# Swapping side chains on a nanobody against an ArsR family regulator

The target is an ArsR family DNA-binding transcriptional regulator from Asanoa, possibly just one domain of it.

Target sequence: MTTMPQPSREQLDISRVLEALSNPIRQRVVAQLAATTDFRFTCGELLPDLPKSTATHHWRMLRDSGVVGVQRNGREFRAALRRDDLDARFPGLLDAVLTAVVPAHTELS

Starting nanobody, numbered sequentially along the chain: EVQLVESGGGLVQAGESLRLSCAASGSTSNILAMGWYRQPPGKQREGVAAILVYGGTSYAESVKGRFAISKANAKNTVYLQMNSLRPEDTAVYYCKVGKVYGSYWGQGTQVTVSS

Predicted structure:
């Protein structure tokens, strides 16, 4: 299992993180990752039903910003939220975003 | 303050099937993930399967191809279909639901698979 290239905690940049979190599709991915603890979903499981180039763009934004880490295992790519790193560098930022977007992106009916 | 009610556990022979159900009630509008975990005798609790409200499913390697997780959103219910059961599947099975800020566990249901 190999971690895909990502910025270190010290390299996290507020402008790139805010850009990654500015889009509703990426917000939904982040909220779902925040709600899971013991499972690593594949990138396809987290963001289904999009054209490949569009999905690739969103994963690049999330990975390159350091919001999400991606681990490769064979042909599978699995994502996890880098919560500890984000909270260490930008205390309160992730929580504020998640609080603002969760009611808009979650429904169990 | 989500309440979870599990059902469907029991004693079965190896090779048989069981279907577990977990009904969620209370503050269910913010649930983003639902799943099943199990604790085998003398071992730590481990993940079995999970389903995302807006996404797909994930399985532990040991159950892929034998177990299937599904949901009925209108009933706030998650299911685990367990086929081709083996003695090593014997465990207390727990339902879990996840929100951004917390998770909730069922009380567990015993599944026992005899050889």
């Amino acid at each position: 299992m190999t971690t895909m290239p990502q910025p270190s905690r010290e390299q996290l940049d507020i402008s790139r993180v805010l850009e990654a979190l500015s889009n509703p599709i990426r917000q939904r991915v982040v909220a779902q990752l925040a709600a899971t603890t013991d499972f690593r979903f594949t990138c396809g499981e987290l963001l289904p039903d999009l054209p490949k180039s569009t999905a690739t763009h969103h994963w690049r934004m999330l990975r390159d910003s350091g919001v999400v880490g991606v681990q490769r295992n064979g042909r599978e790519f699995r994502a996890a939220l880098r919560r500890d790193d984000l909270d260490a560098r930008f205390p309160g930022l992730l929580d504020a975003v998640l609080t603002a977007v969760v009611p808009a992106h979650t429904e169990l009916s | 303050e989500v309440q979870l009610v599990e059902s469907g556990g029991g004693l079965v022979q190896a090779g048989e099937s069981l279907r577990l159900s977990c009904a969620a009630s209370g503050s269910t509008s913010n649930i983003l993930a639902m799943g099943w975990y199990r604790q085998p005798p003398g071992k730590q609790r481990e993940g079995v399967a999970a389903i995302l409200v807006y996404g797909g499913t994930s399985y532990a390697e040991s159950v892929k191809g034998r177990f299937a997780i599904s949901k009925a959103n209108a009933k706030n219910t998650v299911y685990l279909q367990m086929n081709s059961l083996r003695p090593e599947d014997t465990a207390v099975y727990y339902c879990k639901v996840g929100k951004v800020y917390g998770s909730y566990w069922g009380q567990g249901t015993q599944v026992t698979v005899s050889s």

Every structure and binding change you meet here is a computed prediction, with no measurement to confirm it.

## 1. Position 58

We begin in the binder's CDR2, swapping serine 58 to aspartate. The serine rests against the target's Phe41. Predicted binding is improved, and this mutant becomes our baseline. Asp58 lies along the target's Phe39, Arg40 and Phe41, hydrogen-bonds to the Arg40 backbone and forms a salt bridge with Arg78. That charge pairing probably explains the gain.

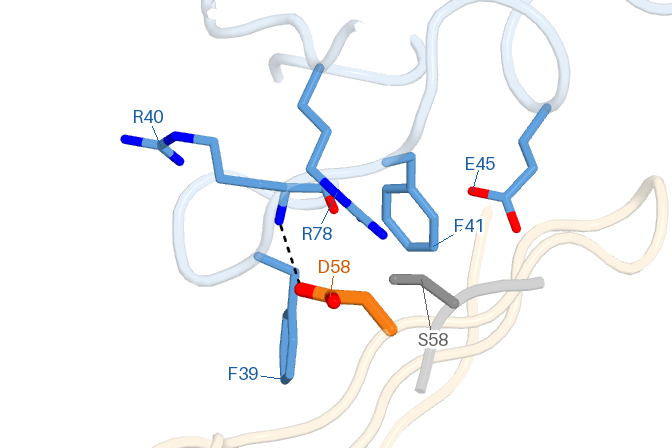
Serine 58 (gray) to aspartate (orange), with the target's Phe39, Arg40, Phe41 and Arg78 in blue. Only one of the repeated predictions is pictured each time, with dashes for its possible hydrogen bonds; the description keeps to bonds found in a majority of the models.

## 2. Positions 101 and 102

In CDR3, we take tyrosine 101 to phenylalanine and glycine 102 to arginine. The tyrosine touches the target's Asp95 and Thr99; the glycine has no lasting partner. Predicted binding is essentially unchanged, so the baseline stays. Phe101 adds the target's Leu98 and Arg102 reaches its Ser109, to no apparent benefit.

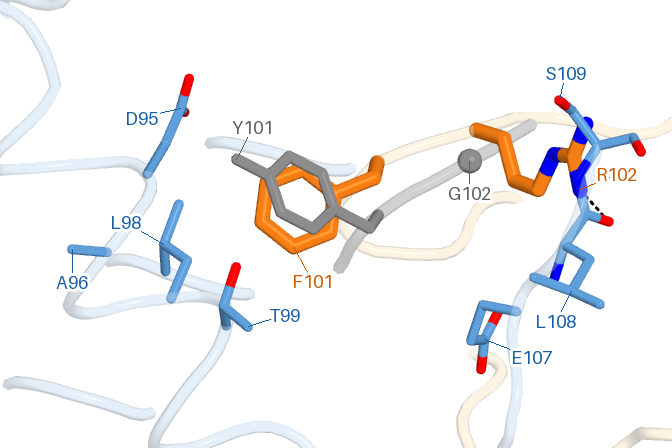
Tyrosine 101 to phenylalanine and glycine 102 to arginine, with target Asp95, Leu98, Thr99 and Ser109.

## 3. Positions 54 and 102

Now we pair tyrosine 54 to threonine, in CDR2, with glycine 102 to arginine. The tyrosine hydrogen-bonds to the target's Arg28 and touches Pro48, while the glycine is free. The mutant is superior by the score, and both swaps carry forward. Thr54 keeps Pro48 and bonds to the target's Glu45 backbone. Arg102 finds no steady partner, so threonine is the likelier contributor, though it is never tested alone.

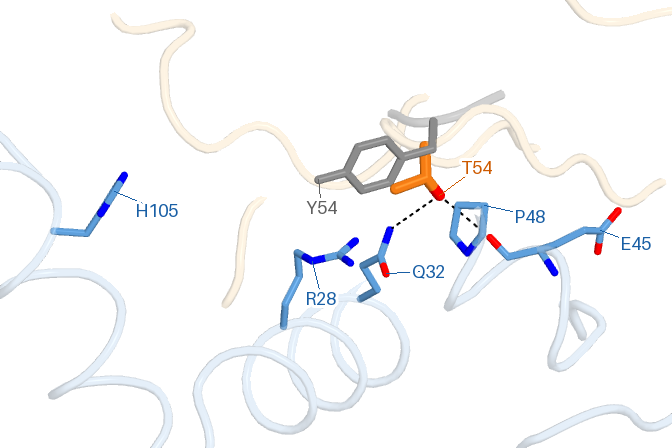
Tyrosine 54 to threonine, with target Arg28, Glu45 and Pro48.

## 4. Positions 30, 58 and 101

Here we swap asparagine 30 to leucine in CDR1, aspartate 58 to serine and tyrosine 101 to tryptophan. On the target, the old residues bond to Thr106, to Arg40 and Arg78, and to Asp95 and Thr99, respectively. The combination is computed to be unfavorable. The bonds to Thr106 and Asp95 vanish, as does the Arg78 salt bridge, which our first mutant makes the leading suspect.

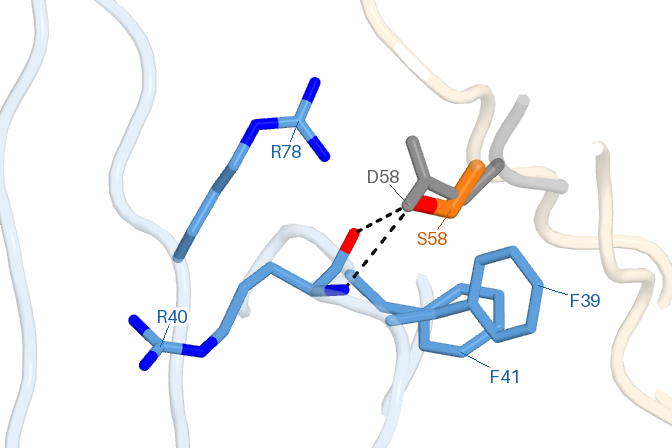
Aspartate 58 to serine, with target Phe39, Arg40, Phe41 and Arg78.

## 5. Position 58

What about aspartate 58 to valine, alone? The aspartate holds the target's Arg78 and Arg40 backbone. Predicted binding is sharply reduced. Valine still touches the target's Phe39 and Phe41 but makes neither polar bond, and the binder's Lys64 now sits near the like-charged Arg78. Hydrophobic contact seems a poor substitute for an acid here.

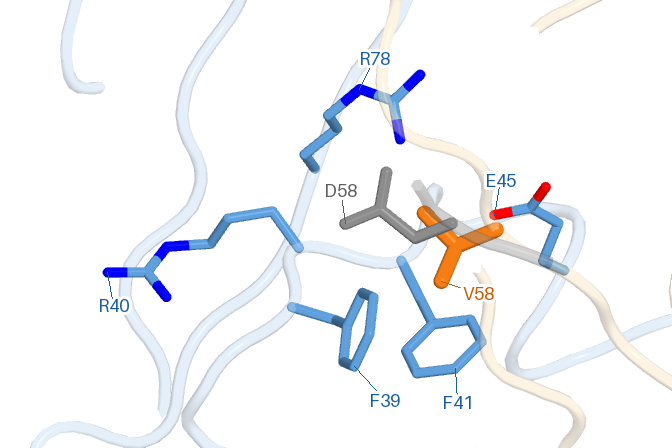
Aspartate 58 to valine, with target Phe39, Arg40, Phe41 and Arg78.

## 6. Positions 56 and 101

Next come glycine 56 to asparagine, in CDR2, and tyrosine 101 to arginine. The glycine grazes the target's Phe41 and Glu45; the tyrosine bonds to its Asp95 and Thr99. The score is about level, and we keep the baseline. The binder shifts, with Asn56 against the target's Glu45 and Arg101 bonding to the backbone of its Thr99 and Val101. Gains and losses may simply cancel.

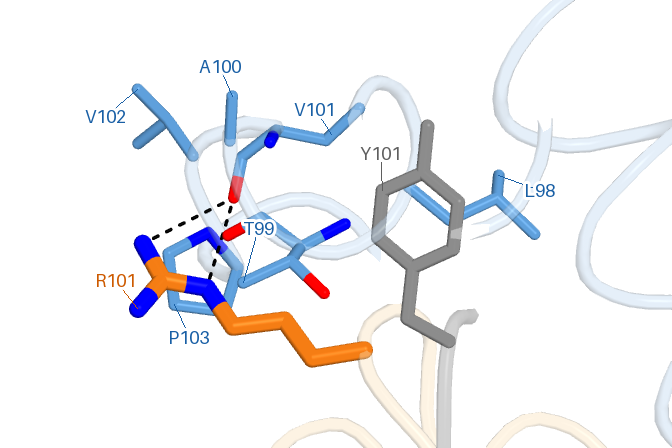
Tyrosine 101 to arginine, with the old binder overlaid on the new pose, near target Thr99, Val101 and Pro103.

## 7. Positions 30, 100 and 101

We swap asparagine 30 to isoleucine, valine 100 to isoleucine and tyrosine 101 to phenylalanine. The asparagine bonds to the target's Thr106, the CDR3 valine touches Leu98 and Val102, and the tyrosine bonds to Asp95 and Thr99. This mutant is inferior by the score. Ile100 adds the target's Ala31, but Ile30 makes little contact and Phe101 keeps only Thr99. The lost hydrogen bonds could be responsible.

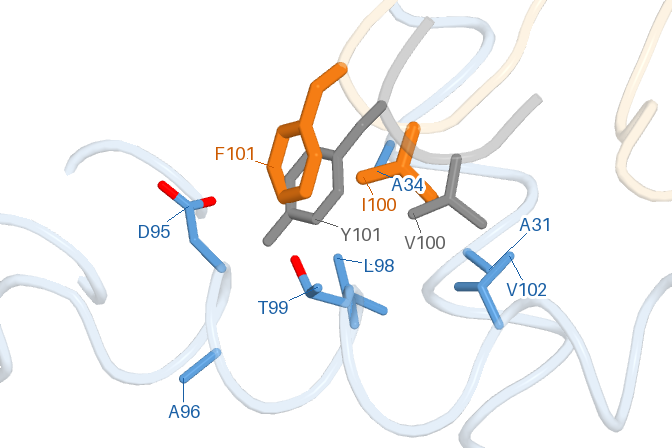
Tyrosine 101 to phenylalanine and valine 100 to isoleucine, with target Ala31, Asp95, Leu98 and Thr99.

## 8. Positions 32, 50 and 100

Each CDR gets a swap: leucine 32 to glutamine, alanine 50 to asparagine and valine 100 to methionine. On the target, the leucine covers Ala31, Gln32 and Ala35, the alanine Phe39, and the valine Leu98 and Val102. The set is computed to be strongly unfavorable. Asn50 keeps Phe39, but the new glutamine touches only the target's Gln32, and Met100 only its Val101. Losing nonpolar contact is a plausible cause.

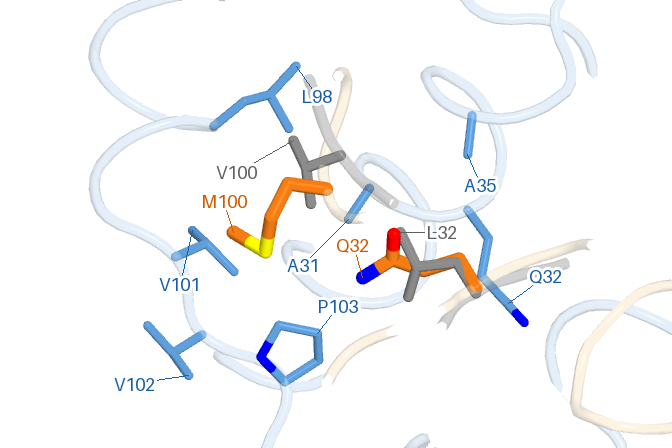
Valine 100 to methionine and leucine 32 to glutamine, with target Ala31, Gln32, Leu98 and Val101.

## 9. Positions 50 and 101

Consider alanine 50 to lysine with tyrosine 101 to asparagine. The alanine meets the target's Phe39, and the tyrosine its Asp95, Leu98 and Thr99. Predicted binding is greatly reduced. No reliable pose emerges, so we can only guess that a long, charged lysine fits badly against Phe39.

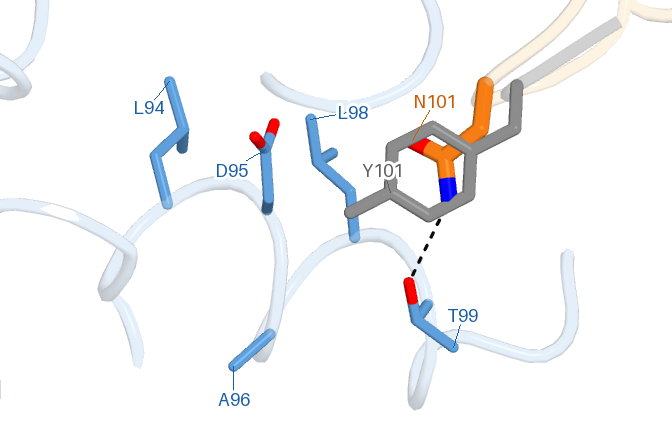
Tyrosine 101 to asparagine, with target Asp95, Leu98 and Thr99.

## 10. Positions 53 and 100

We try valine 53 to asparagine, in CDR2, and valine 100 to phenylalanine. The first valine brushes the target's Gln32; the second touches Leu98 and Val102. The pair is computed to be favorable and becomes the baseline. Asn53 hydrogen-bonds to the target's Gln32, while Phe100 trades Leu98 for Ala31. Matching amide to amide may help, though either swap could be responsible.

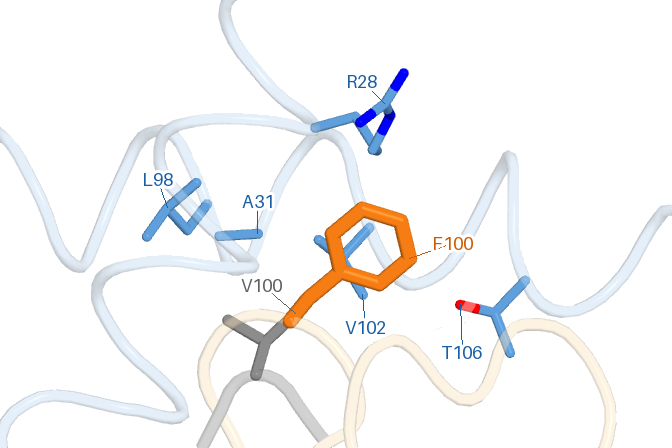
Valine 100 to phenylalanine, with target Ala31, Leu98 and Val102.

## 11. Positions 32, 100 and 101

Now we swap leucine 32 to tyrosine, phenylalanine 100 to valine and tyrosine 101 to phenylalanine. These touch the target's Ala31 and Gln32, Ala31 and Val102, and Asp95 and Leu98, respectively. Predicted binding is improved, and all three carry forward. Tyr32 keeps the leucine's partners, Val100 regains Leu98, and Phe101 adds Thr99. The pose shifts too: Thr54 bonds to the target's Gln32, Thr57 to its Glu45, and Asp58 recovers a lapsed Arg78 salt bridge. The benefit may come from this overall reseating.

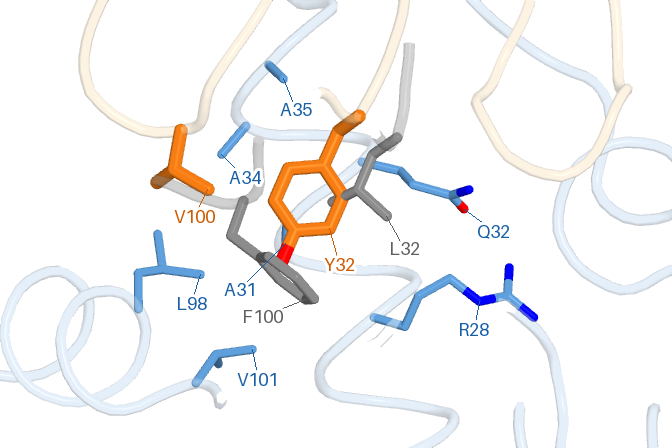
Phenylalanine 100 to valine and leucine 32 to tyrosine, with target Ala31, Gln32 and Leu98.

## 12. Positions 58 and 101

Take aspartate 58 to glutamate and phenylalanine 101 to asparagine. The aspartate pairs with the target's Arg78; the ring lies on its Asp95, Leu98 and Thr99. Predicted binding is about the same, so the baseline stands. Glu58 preserves the salt bridge, perhaps the crucial feature, although it loses the target's Arg40 backbone and approaches the like-charged Glu45. Asn101 bonds to the target's Thr99.

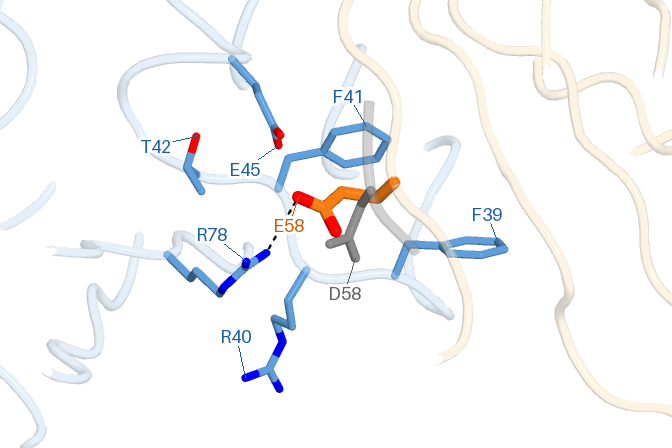
Aspartate 58 to glutamate, with target Arg40, Glu45 and Arg78.

## 13. Positions 58 and 101

From those same contacts, we swap aspartate 58 to isoleucine and phenylalanine 101 to arginine. The result is inferior by the score. Arg101 bonds to the target's Thr99, and Ile58 lies along its Phe39, Arg40 and Phe41 without polar bonds. The missing acid again looks the likelier cause.

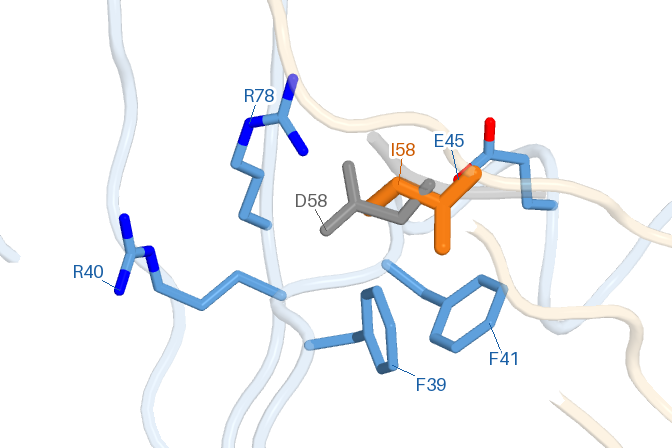
Aspartate 58 to isoleucine, with target Phe39, Arg40, Phe41 and Arg78.

## 14. Positions 52, 55 and 58

Within CDR2, we swap leucine 52 to tyrosine, glycine 55 to aspartate and aspartate 58 to alanine. The leucine nestles among the target's Gln32, Phe41 and Leu46, the glycine skims Glu45, and the aspartate holds Arg78. Predicted binding is severely reduced, and no trustworthy pose remains. Crowding at 52, repulsion at 55 and the removed acid at 58 are all candidates.

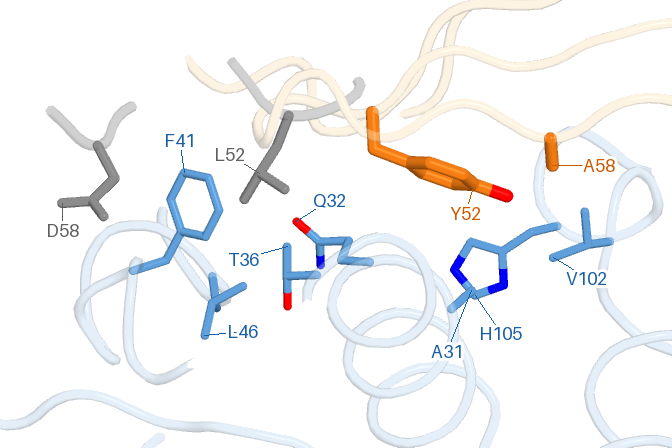
Leucine 52 to tyrosine and aspartate 58 to alanine, with target Gln32, Phe41 and Leu46.

## 15. Position 30

Here is a single swap, asparagine 30 to tyrosine, where the asparagine now touches the target's Pro103. Predicted binding is effectively unchanged, and the baseline stays. The ring adds the target's Val102, but extra contact here seems to count for little.

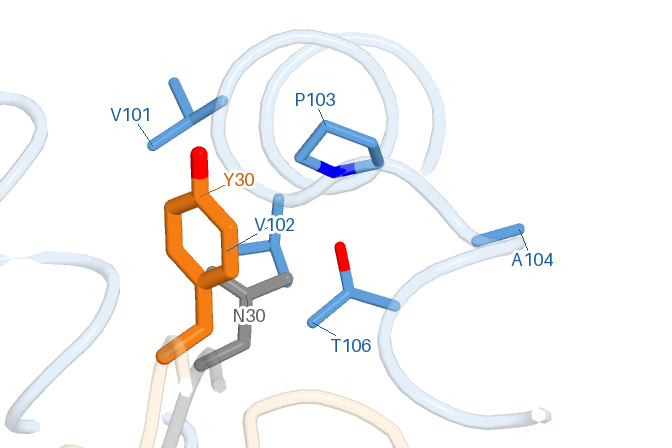
Asparagine 30 to tyrosine, with target Val102 and Pro103.

## 16. Positions 30, 55 and 57

We combine asparagine 30 to serine with glycine 55 to aspartate and threonine 57 to glutamate, both in CDR2. The asparagine touches the target's Pro103, the glycine skims Glu45, and the threonine makes a backbone hydrogen bond to Glu45. This is computed to be unfavorable. All three replacements make little or no contact. Possibly the target's Glu45 repels the two added acids.

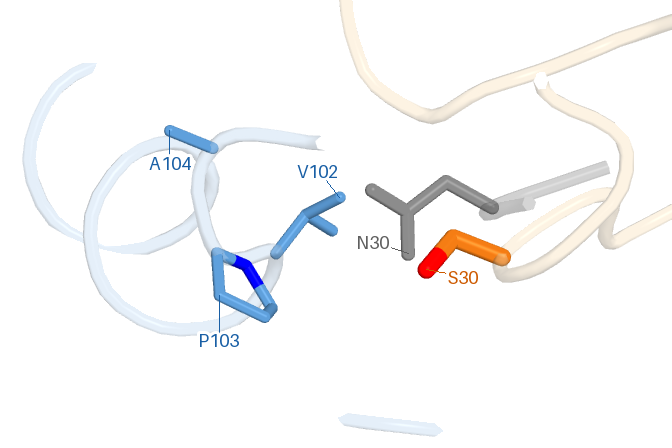
Asparagine 30 to serine, with target Val102 and Pro103.

## 17. Positions 52 and 101

Next are leucine 52 to arginine and phenylalanine 101 to isoleucine. The leucine contacts the target's Gln32, Phe41 and Leu46, and the ring its Asp95, Leu98 and Thr99. The mutant is far inferior by the score. It docks differently, with Arg52 loosely near the target's Leu98 and Ile101 on its Pro48 and Leu50. The leucine's largely nonpolar site probably cannot accommodate a charge.

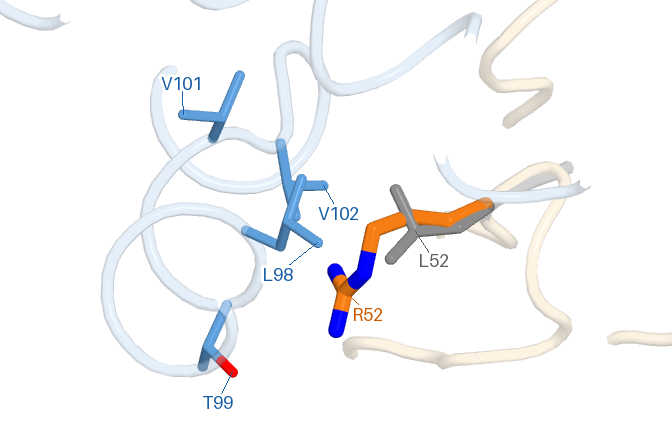
Leucine 52 to arginine, with the old binder overlaid on the new pose, near target Leu98, Thr99, Val101 and Val102.

## 18. Positions 52 and 57

We swap leucine 52 to asparagine and threonine 57 to isoleucine. The leucine sits on the target's Gln32, Phe41 and Leu46, and the threonine's backbone bonds to Glu45. Predicted binding is much reduced. In a shifted pose, Ile57 retains that bond, but Asn52 touches only Phe41, suggesting that the leucine's nonpolar fit matters.

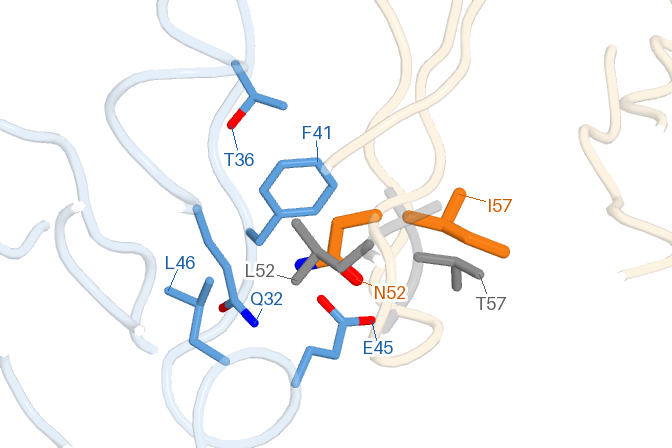
Leucine 52 to asparagine and threonine 57 to isoleucine, with target Gln32, Phe41, Glu45 and Leu46.

## 19. Positions 56, 100 and 101

We take glycine 56 to threonine, valine 100 to methionine and phenylalanine 101 to leucine. On the target, the glycine grazes Phe41 and Glu45, the valine touches Ala31 and Leu98, and the ring Asp95, Leu98 and Thr99. These swaps are computed to be highly unfavorable. Thr56 presses on the glycine's neighbors, Met100 moves to the target's Val102, and Leu101 spreads toward its Ala34 and Leu94. The pose shifts, separating Leu52 from the target's Leu46 and breaking Tyr37's bond to its Asp38, which may outweigh the new contacts.

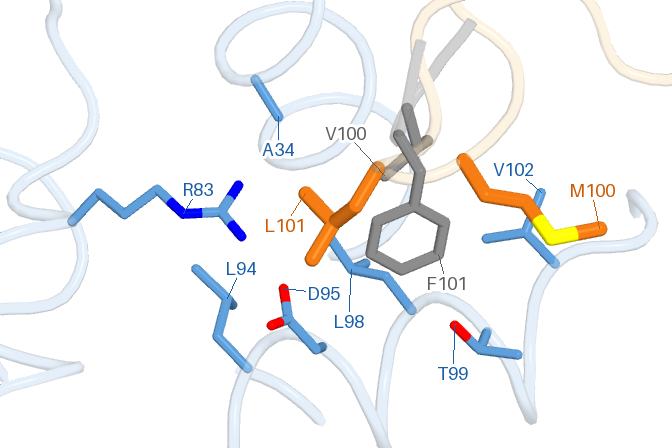
Phenylalanine 101 to leucine and valine 100 to methionine, with target Ala34, Leu94, Leu98 and Val102.

## What this target wants

Our best design is mutant 11, far superior to the start by the score, with a confidently predicted interface. It carries new residues Tyr32, Asn53, Thr54, Asp58, Phe101 and Arg102.

Final sequence: EVQLVESGGGLVQAGESLRLSCAASGSTSNIYAMGWYRQPPGKQREGVAAILNTGGTDYAESVKGRFAISKANAKNTVYLQMNSLRPEDTAVYYCKVGKVFRSYWGQGTQVTVSS

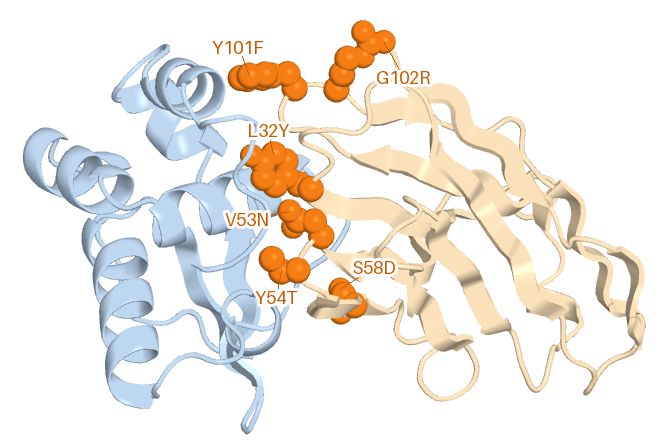
The final complex, with the target pale blue, the binder pale orange and the changed side chains as orange spheres.

Most clearly, the predictions favor an acid at binder position 58, facing the target's Arg78. They also favor leucine at 52 against the target's Phe41 and Leu46, alanine at 50 against its Phe39, and small polar residues at 53 and 54 that can bond to its Gln32. The binder's Tyr37 and Lys96 hold the target's Asp38 in the model, though neither is varied.

Along the target's helices, the preferred combination is tyrosine at 32, valine at 100 and phenylalanine at 101, covering its Ala31 and Leu98. Position 101 appears tolerant of polar residues too, and position 30 accepts asparagine or tyrosine.

The predictions argue against removing the acid at 58. With less certainty, since these swaps come in combinations, they also disfavor replacing Leu52, larger polar residues at 50, methionine at 100, and acids at 55 and 57 near the target's Glu45.